The binder covers a surface made mostly of loops on its target, a DivIVA domain-containing protein. Nonpolar side chains from separate stretches of the target meet there, with polar and acidic groups alongside. Every structure and effect described here comes from a computed prediction, not a measurement.

Target sequence: MATDRPVAVLPPAPDGGRRVRIGGRFVGIAYRPLDVVAFVQEAGLQDWDEMDVVQSALIDWQGGGPETWEA

Starting design, a 90-residue minibinder: SAETNQMLFELHIAASMANSRAIRLMRAGGDERKALEAVEHARKVHAEVDKIVSKYDTEIAREIRRALPKGARKLERELREFKRRQGLPQ

Here is the predicted structure of the unmutated complex.
Amino acid sequence: MATDRPVAVLPPAPDGGRRVRIGGRFVGIAYRPLDVVAFVQEAGLQDWDEMDVVQSALIDWQGGGPETWEA
Amino acid sequence: SAETNQMLFELHIAASMANSRAIRLMRAGGDERKALEAVEHARKVHAEVDKIVSKYDTEIAREIRRALPKGARKLERELREFKRRQGLPQ
């Protein structure tokens, strides 16, 4: 899905997890919000926690919010 | 625009990484001069990022403007503790 936000969390896939893109680059698969925290911290926002990931406008939660992890 | 949002994200990252490097150096307890130089660099990066971000009135720009002071306060707290540990004047 196209997005104008720098972080995209794609919809839960049938094979499990949500693919994550940062700056348009695939960085991995998240299975819970804490995995997204780790990806964002690795990108450089090292002070971020789960609340930041859940609430931030930088992140486009596609096809379901941070509470949705099943296809 | 996606290009503008990506630039704002990269600026936020730059400020965050400069802060984190300064804090790591202060906590490491090694080269005092290098740690203080990293703090000054982080302050300059923070000021420049704030100036650029403030030119935009987007949801992302507003979020970053709220986040930058939190990082700056953390840096200054760490510096106060570092100076105390090192016996430096406040």

The binder's first helix touches the target's N-terminal segment and the loop around target Leu45, while its third helix reaches target Asp47, Ser56, Ala57 and Leu58. All mutations are in the binder, and each mutant is built from, and compared with, the best design so far.

## Mutant 1: positions 6 and 9

The change is lysine in place of Gln6 and valine in place of Phe9, both in the first helix. Gln6 grazes target Pro6 and Gly23, while Phe9 nestles among target Pro6, Val7, Ile22, Leu45 and Leu58.

The predicted hold on the target is far looser, with no reliable placement of the binder. Valine is probably too short to fill the space the ring occupies, though the lysine may contribute.

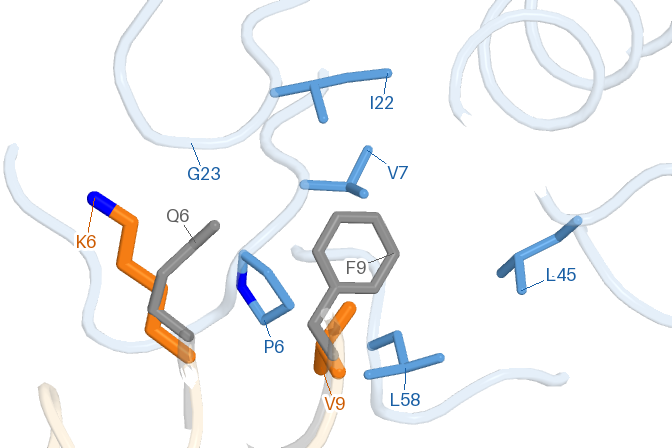
Lys6 and Val9 overlaid on the earlier pose near target Pro6, Ile22 and Leu45, with old side chains gray, new ones orange and target residues blue. Throughout, dashed lines are the polar contacts of just the one model drawn; the text counts only contacts that most of the models share.

## Mutant 2: positions 16 and 20

This mutant has isoleucine in place of Ser16 and asparagine in place of Ser20, further along the first helix. Ser16 hydrogen-bonds to the backbone of target Gly44 and rests on target Leu45; Ser20 hydrogen-bonds to target Gln46.

It is probably a much worse binder, and no convincing complex emerges. Branched isoleucine has no hydroxyl and may crowd the target's loop, but its effect cannot be separated from the asparagine's.

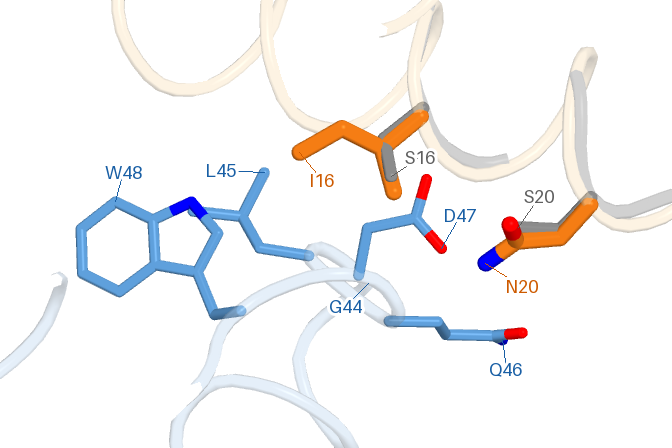
Ile16 and Asn20 overlaid on the earlier pose, beside target Gly44 through Trp48.

## Mutant 3: positions 16 and 74

Here arginine stands in place of both Ser16, which contacts target Gly44 and Leu45, and Lys74, which forms a salt bridge from the third helix to target Asp47.

The thing to know about this pair is that it weakens the predicted interaction. Arg16 lies against target Leu45 and takes over the bridge to target Asp47, which Arg74 hardly reaches. The lost backbone hydrogen bond may matter, as may competition between the arginines.

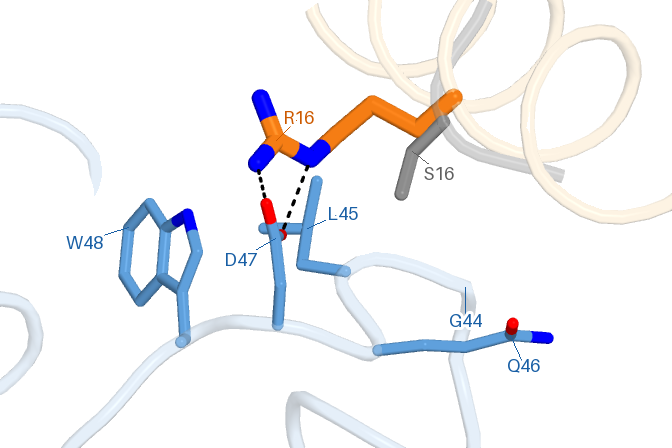
Arginine in place of Ser16, beside target Gly44, Leu45 and Asp47.

## Mutant 4: position 12

The change is leucine in place of His12, a first-helix residue leaning on target Leu45.

The modelled hold is neither tighter nor looser, so the starting design remains the best so far. Leucine keeps that contact, as suits a nonpolar neighbor. Gains and losses elsewhere may cancel: binder Ser16 adds a hydrogen bond to target Asp47, for example, while binder Phe9 loses target Leu58.

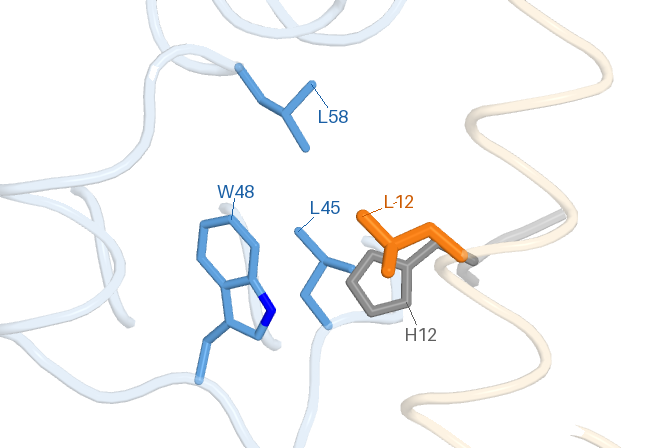
Leucine in place of His12, with target Leu45, Trp48 and Leu58.

## Mutant 5: position 63

Next comes tryptophan in place of Glu63, in the third helix. The glutamate sits against target Ser56, hydrogen-bonding to it and to the backbone of target Ala57.

The prediction is a much worse binder, with no dependable docking position. A bulky indole cannot accept hydrogen bonds as a carboxylate does, which probably makes it a poor match for this loop.

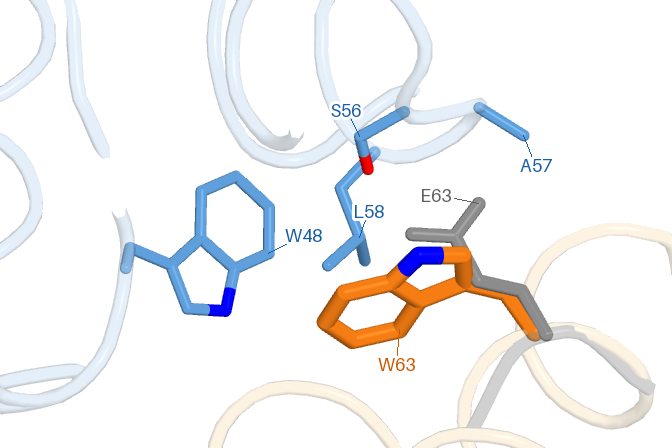
Tryptophan in place of Glu63, overlaid on the earlier pose near target Ser56 and Ala57.

## Mutant 6: positions 20 and 63

This mutant puts glycine in place of Ser20 and aspartate in place of Glu63. The serine hydrogen-bonds to target Gln46, the glutamate to target Ser56 and Ala57.

Together they strengthen the predicted interaction, and both are carried forward. Gly20 only brushes target Gln46, while Asp63 keeps the glutamate's hydrogen bonds and also presses against target Ala57. Binder His12 now meets target Trp48, and binder Lys70 forms salt bridges with target Asp49 and Asp52. Shorter side chains may let the helices settle closer, though neither mutation can be credited alone.

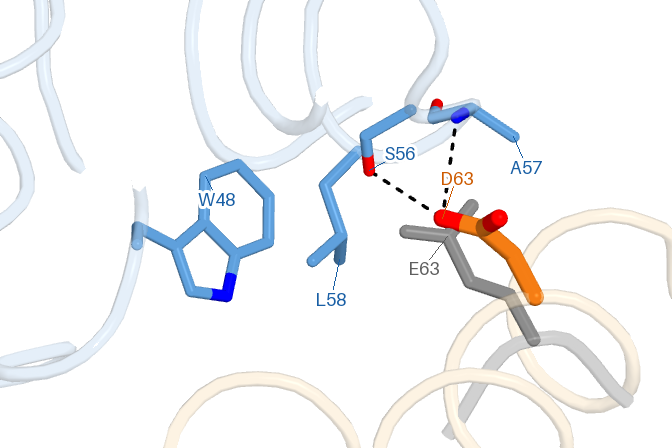
Aspartate in place of Glu63, with target Trp48, Ser56, Ala57 and Leu58.

## Mutant 7: position 67

The change is arginine in place of Ala67, which sits a helical turn beyond binder Asp63 and has no consistent contact with the target.

The predicted hold is far tighter, making this the best design so far. Arg67 lies against target Trp48 and Ser56 and forms a salt bridge with target Asp52. Its length probably lets it cover an aromatic surface and deliver a positive charge where alanine cannot reach.

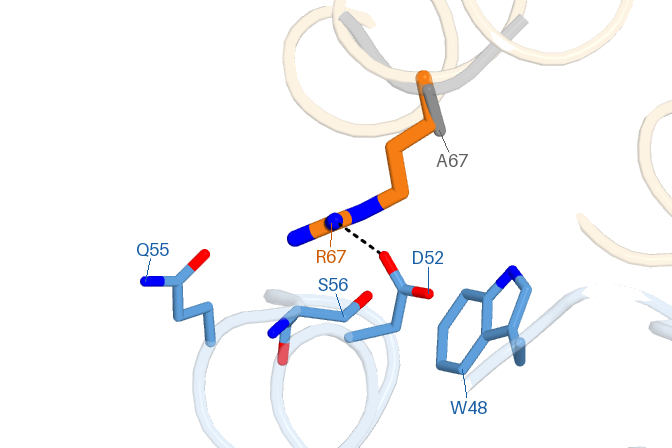
Arginine in place of Ala67, with target Trp48, Asp52 and Ser56.

## Mutant 8: positions 2 and 67

Now there is lysine in place of Ala2 and glutamate in place of Arg67. Ala2 touches target Asp4 from the start of the first helix; Arg67 engages target Trp48, Asp52 and Ser56.

This is expected to be a much worse binder, and its position on the target is uncertain. Glutamate probably turns attraction to target Asp52 into repulsion, although Lys2 is not tested separately.

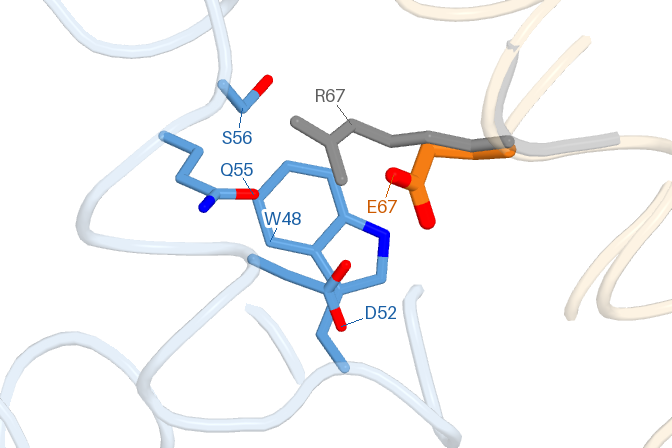
Glutamate in place of Arg67, overlaid on the earlier pose near target Trp48 and Asp52.

## Mutant 9: positions 9 and 63

This mutant has tyrosine in place of Phe9, in the nonpolar patch around target Ile22, and glutamate in place of Asp63, the partner of target Ser56 and Ala57.

The pair greatly weakens the computed interaction, leaving no trustworthy arrangement. Since the starting design docks with Glu63, suspicion falls on tyrosine, whose hydroxyl may be costly to bury. Lengthening the acid could also hurt.

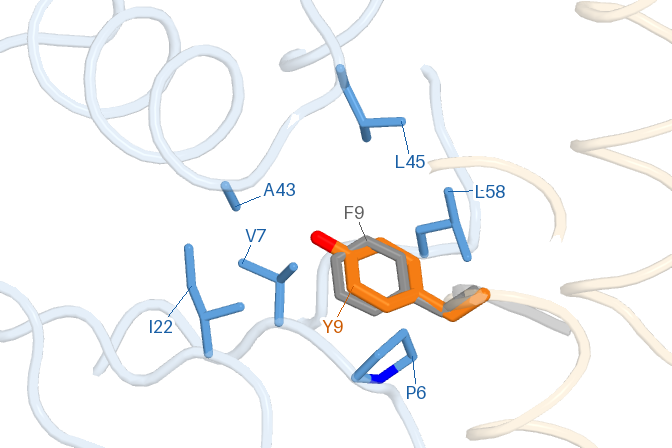
Tyrosine in place of Phe9, overlaid on the earlier pose among target Val7, Ile22, Leu45 and Leu58.

## Mutant 10: position 63

The change is histidine in place of Asp63, which hydrogen-bonds to target Ser56 and the backbone of target Ala57.

The modelled hold is far looser. The binder sits differently, and His63 finds no lasting partner. As with tryptophan, a ring seems unable to substitute for the carboxylate.

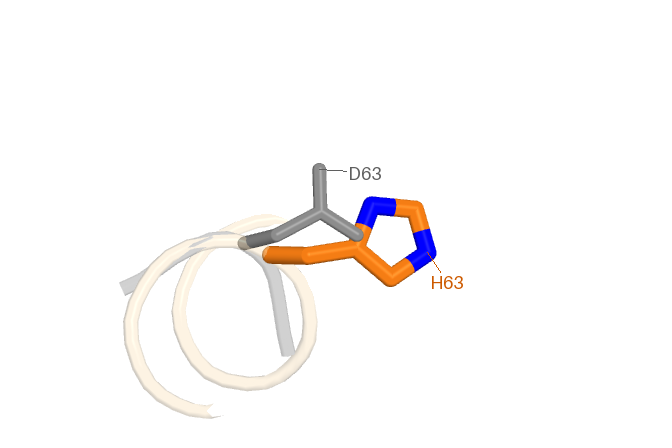
Histidine in place of Asp63, with the old binder overlaid on the new pose and no target residue close enough to draw.

## Mutant 11: position 71

Here alanine goes in place of Gly71, a third-helix residue with no regular target contact.

This is predicted to be a neutral change, and it is not kept. Ala71 also stays clear of the target, probably explaining the indifference. Elsewhere, binder Glu59 gains a salt bridge to target Arg5, while binder Asp63 loses its hydrogen bond to target Ala57.

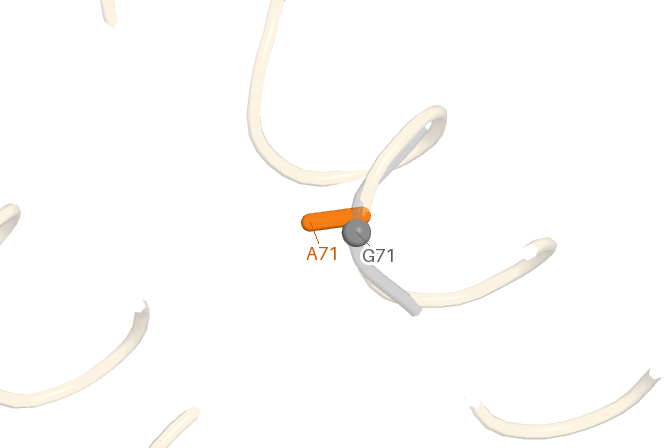
Alanine in place of Gly71, with no target residue near enough to show.

## Mutant 12: positions 67 and 74

This mutant carries valine in place of Arg67 and arginine in place of Lys74. The old residues form salt bridges with target Asp52 and Asp47, respectively.

The main point is that the predicted interaction weakens sharply. Val67 touches target Trp48 and Asp52 but cannot pair charges, whereas Arg74 keeps its bridge. Binder Phe9 and Ser16 also lose some contacts, despite gains elsewhere. The missing charge at position 67 is a plausible cause, but Arg74, also present in mutant 3, may share the blame.

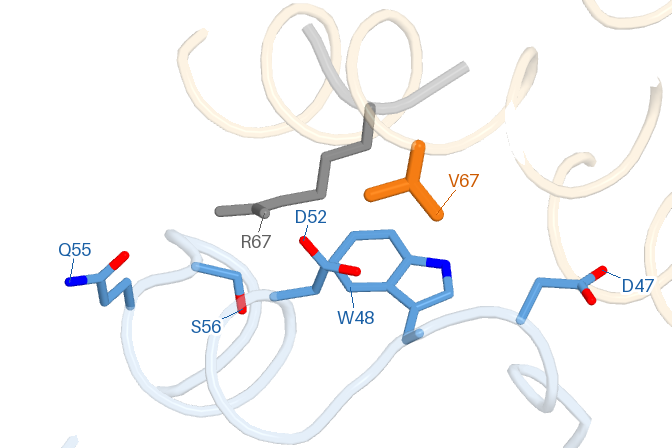
Valine in place of Arg67, with target Trp48, Asp52 and Ser56.

## Mutant 13: position 13

The change is valine in place of Ile13, which rests on target Gly44 and Leu45 from the first helix.

The computed hold is about the same, and the mutation is set aside. Valine touches the same residues, suggesting that isoleucine's extra carbon adds little here.

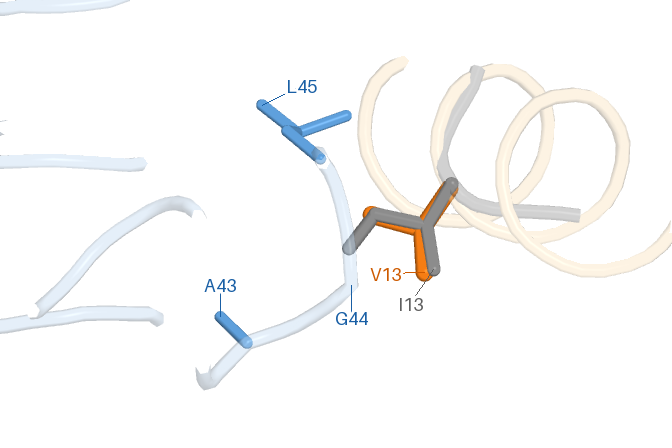
Valine in place of Ile13, beside target Ala43, Gly44 and Leu45.

## Mutant 14: positions 2 and 6

Next are phenylalanine in place of Ala2, which touches target Asp4, and serine in place of Gln6, which skims target Pro6 and Gly23.

The pair is probably neutral and is not retained. Phe2 spreads across target Asp4, Arg5 and Gly23, Ser6 makes no stable contact, and binder Asp63 loses its bond to the target backbone. Extra coverage at this edge may be worth little, or be offset by the losses.

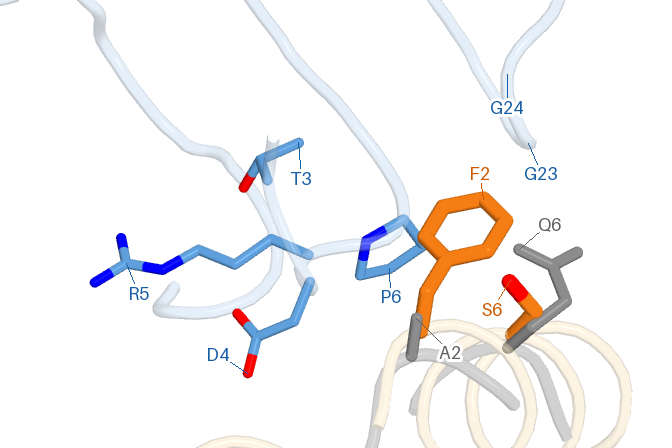
Phe2 and Ser6 replacing alanine and glutamine, near target Asp4, Arg5, Pro6 and Gly23.

## Mutant 15: position 51

This mutant has alanine in place of Lys51, a second-helix residue that does not engage the target.

It leaves the predicted interaction alone and is not carried forward. Alanine makes no contact either, so the position probably lies outside the interface.

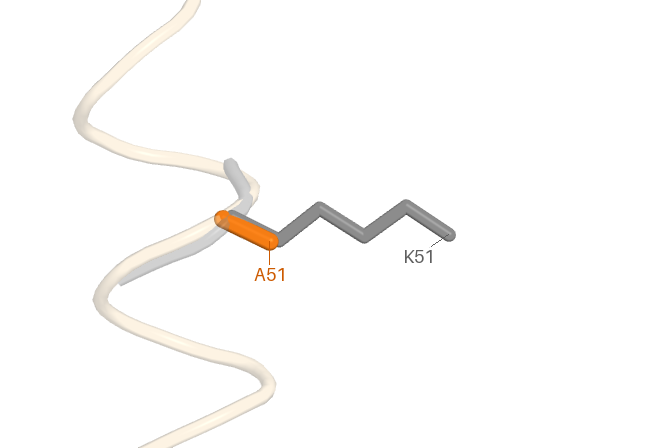
Alanine in place of Lys51, with no target residue within drawing range.

## Mutant 16: position 16

The change is tyrosine in place of Ser16, which now hydrogen-bonds to the backbone of target Gly44 and Gln46 while touching target Leu45.

The predicted hold is far looser. Tyr16 contacts target Leu45, Asp47 and Trp48, even hydrogen-bonding to the tryptophan, but serine's backbone bonds vanish. Binder Met17, Arg24 and Asp63 lose contacts too. Every larger replacement tried here belongs to a poorer mutant, suggesting that this loop needs a close approach.

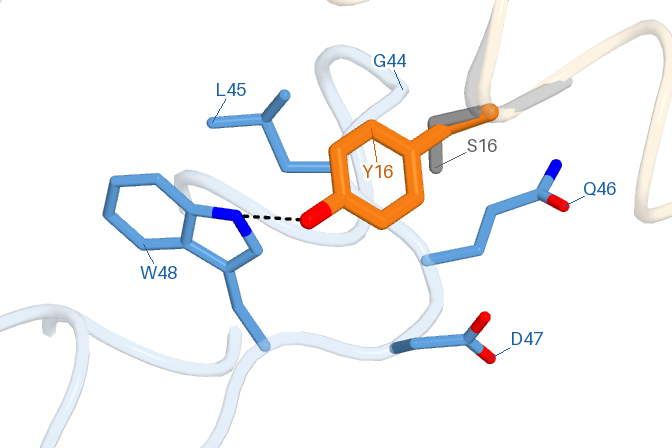
Tyrosine in place of Ser16, beside target Gly44 through Trp48.

## Mutant 17: positions 12 and 13

This mutant combines leucine in place of His12, which touches target Leu45 and Trp48, with valine in place of Ile13, which touches target Gly44 and Leu45.

It is predicted to be a better binder and becomes the best design so far. Leu12 retains only target Leu45, Val13 keeps isoleucine's partners, and binder Ile60 trades target Leu58 for target Arg5. These contacts do not readily explain the gain. Each mutation looks neutral alone, although leucine's solo test uses the starting design, so context appears to matter.

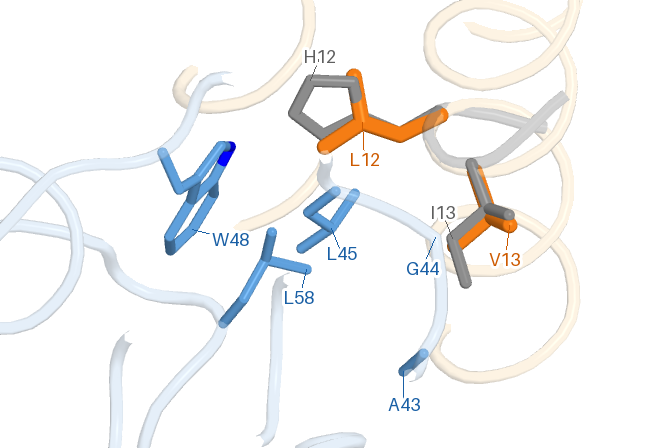
Leu12 and Val13 replacing histidine and isoleucine, near target Gly44, Leu45 and Trp48.

## Mutant 18: position 24

Here threonine stands in place of Arg24, which hydrogen-bonds to target Gln46 from the first helix.

The modelled interaction is essentially unchanged, and arginine stays. Thr24 has no persistent target contact, suggesting that this peripheral hydrogen bond is dispensable.

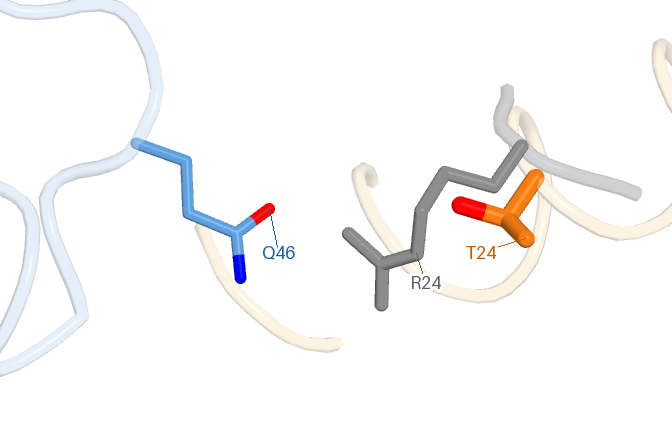
Threonine in place of Arg24, with target Gln46.

## What the target wants

The best design overall is mutant 17: SAETNQMLFELLVAASMANGRAIRLMRAGGDERKALEAVEHARKVHAEVDKIVSKYDTEIARDIRRRLPKGARKLERELREFKRRQGLPQ

It differs from the start at Leu12, Val13, Gly20, Asp63 and Arg67, and is predicted to bind far better, with a confidently modelled interface.

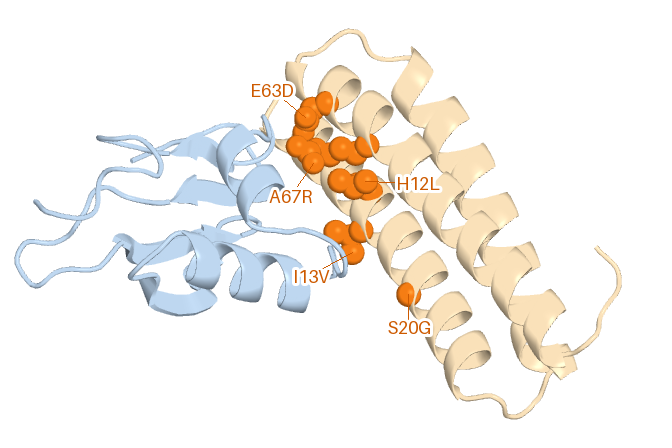
The whole final complex, with the target pale blue, the binder pale orange and side chains that differ from the start as orange spheres.

On the binder's first helix, the predictions favor phenylalanine at position 9 for the nonpolar patch around target Ile22, modest aliphatic side chains at 12 and 13 against target Leu45, and a small hydrogen-bonding serine at 16 beside the target backbone. On the third helix, they favor a carboxylate at 63 for target Ser56 and Ala57, best seen as aspartate together with binder Gly20. Arginine at 67, reaching target Trp48 and Asp52, gives the clearest single gain, while binder Lys70 and Lys74 pair with target Asp52 and Asp47.

The predictions argue against bulk at binder position 16 and rings at 63. Less certainly, because the evidence comes from paired mutations, they disfavor valine or tyrosine at 9, loss of the positive charge at 67, and arginine at 74. Single substitutions at 24, 51 and 71 make little predicted difference.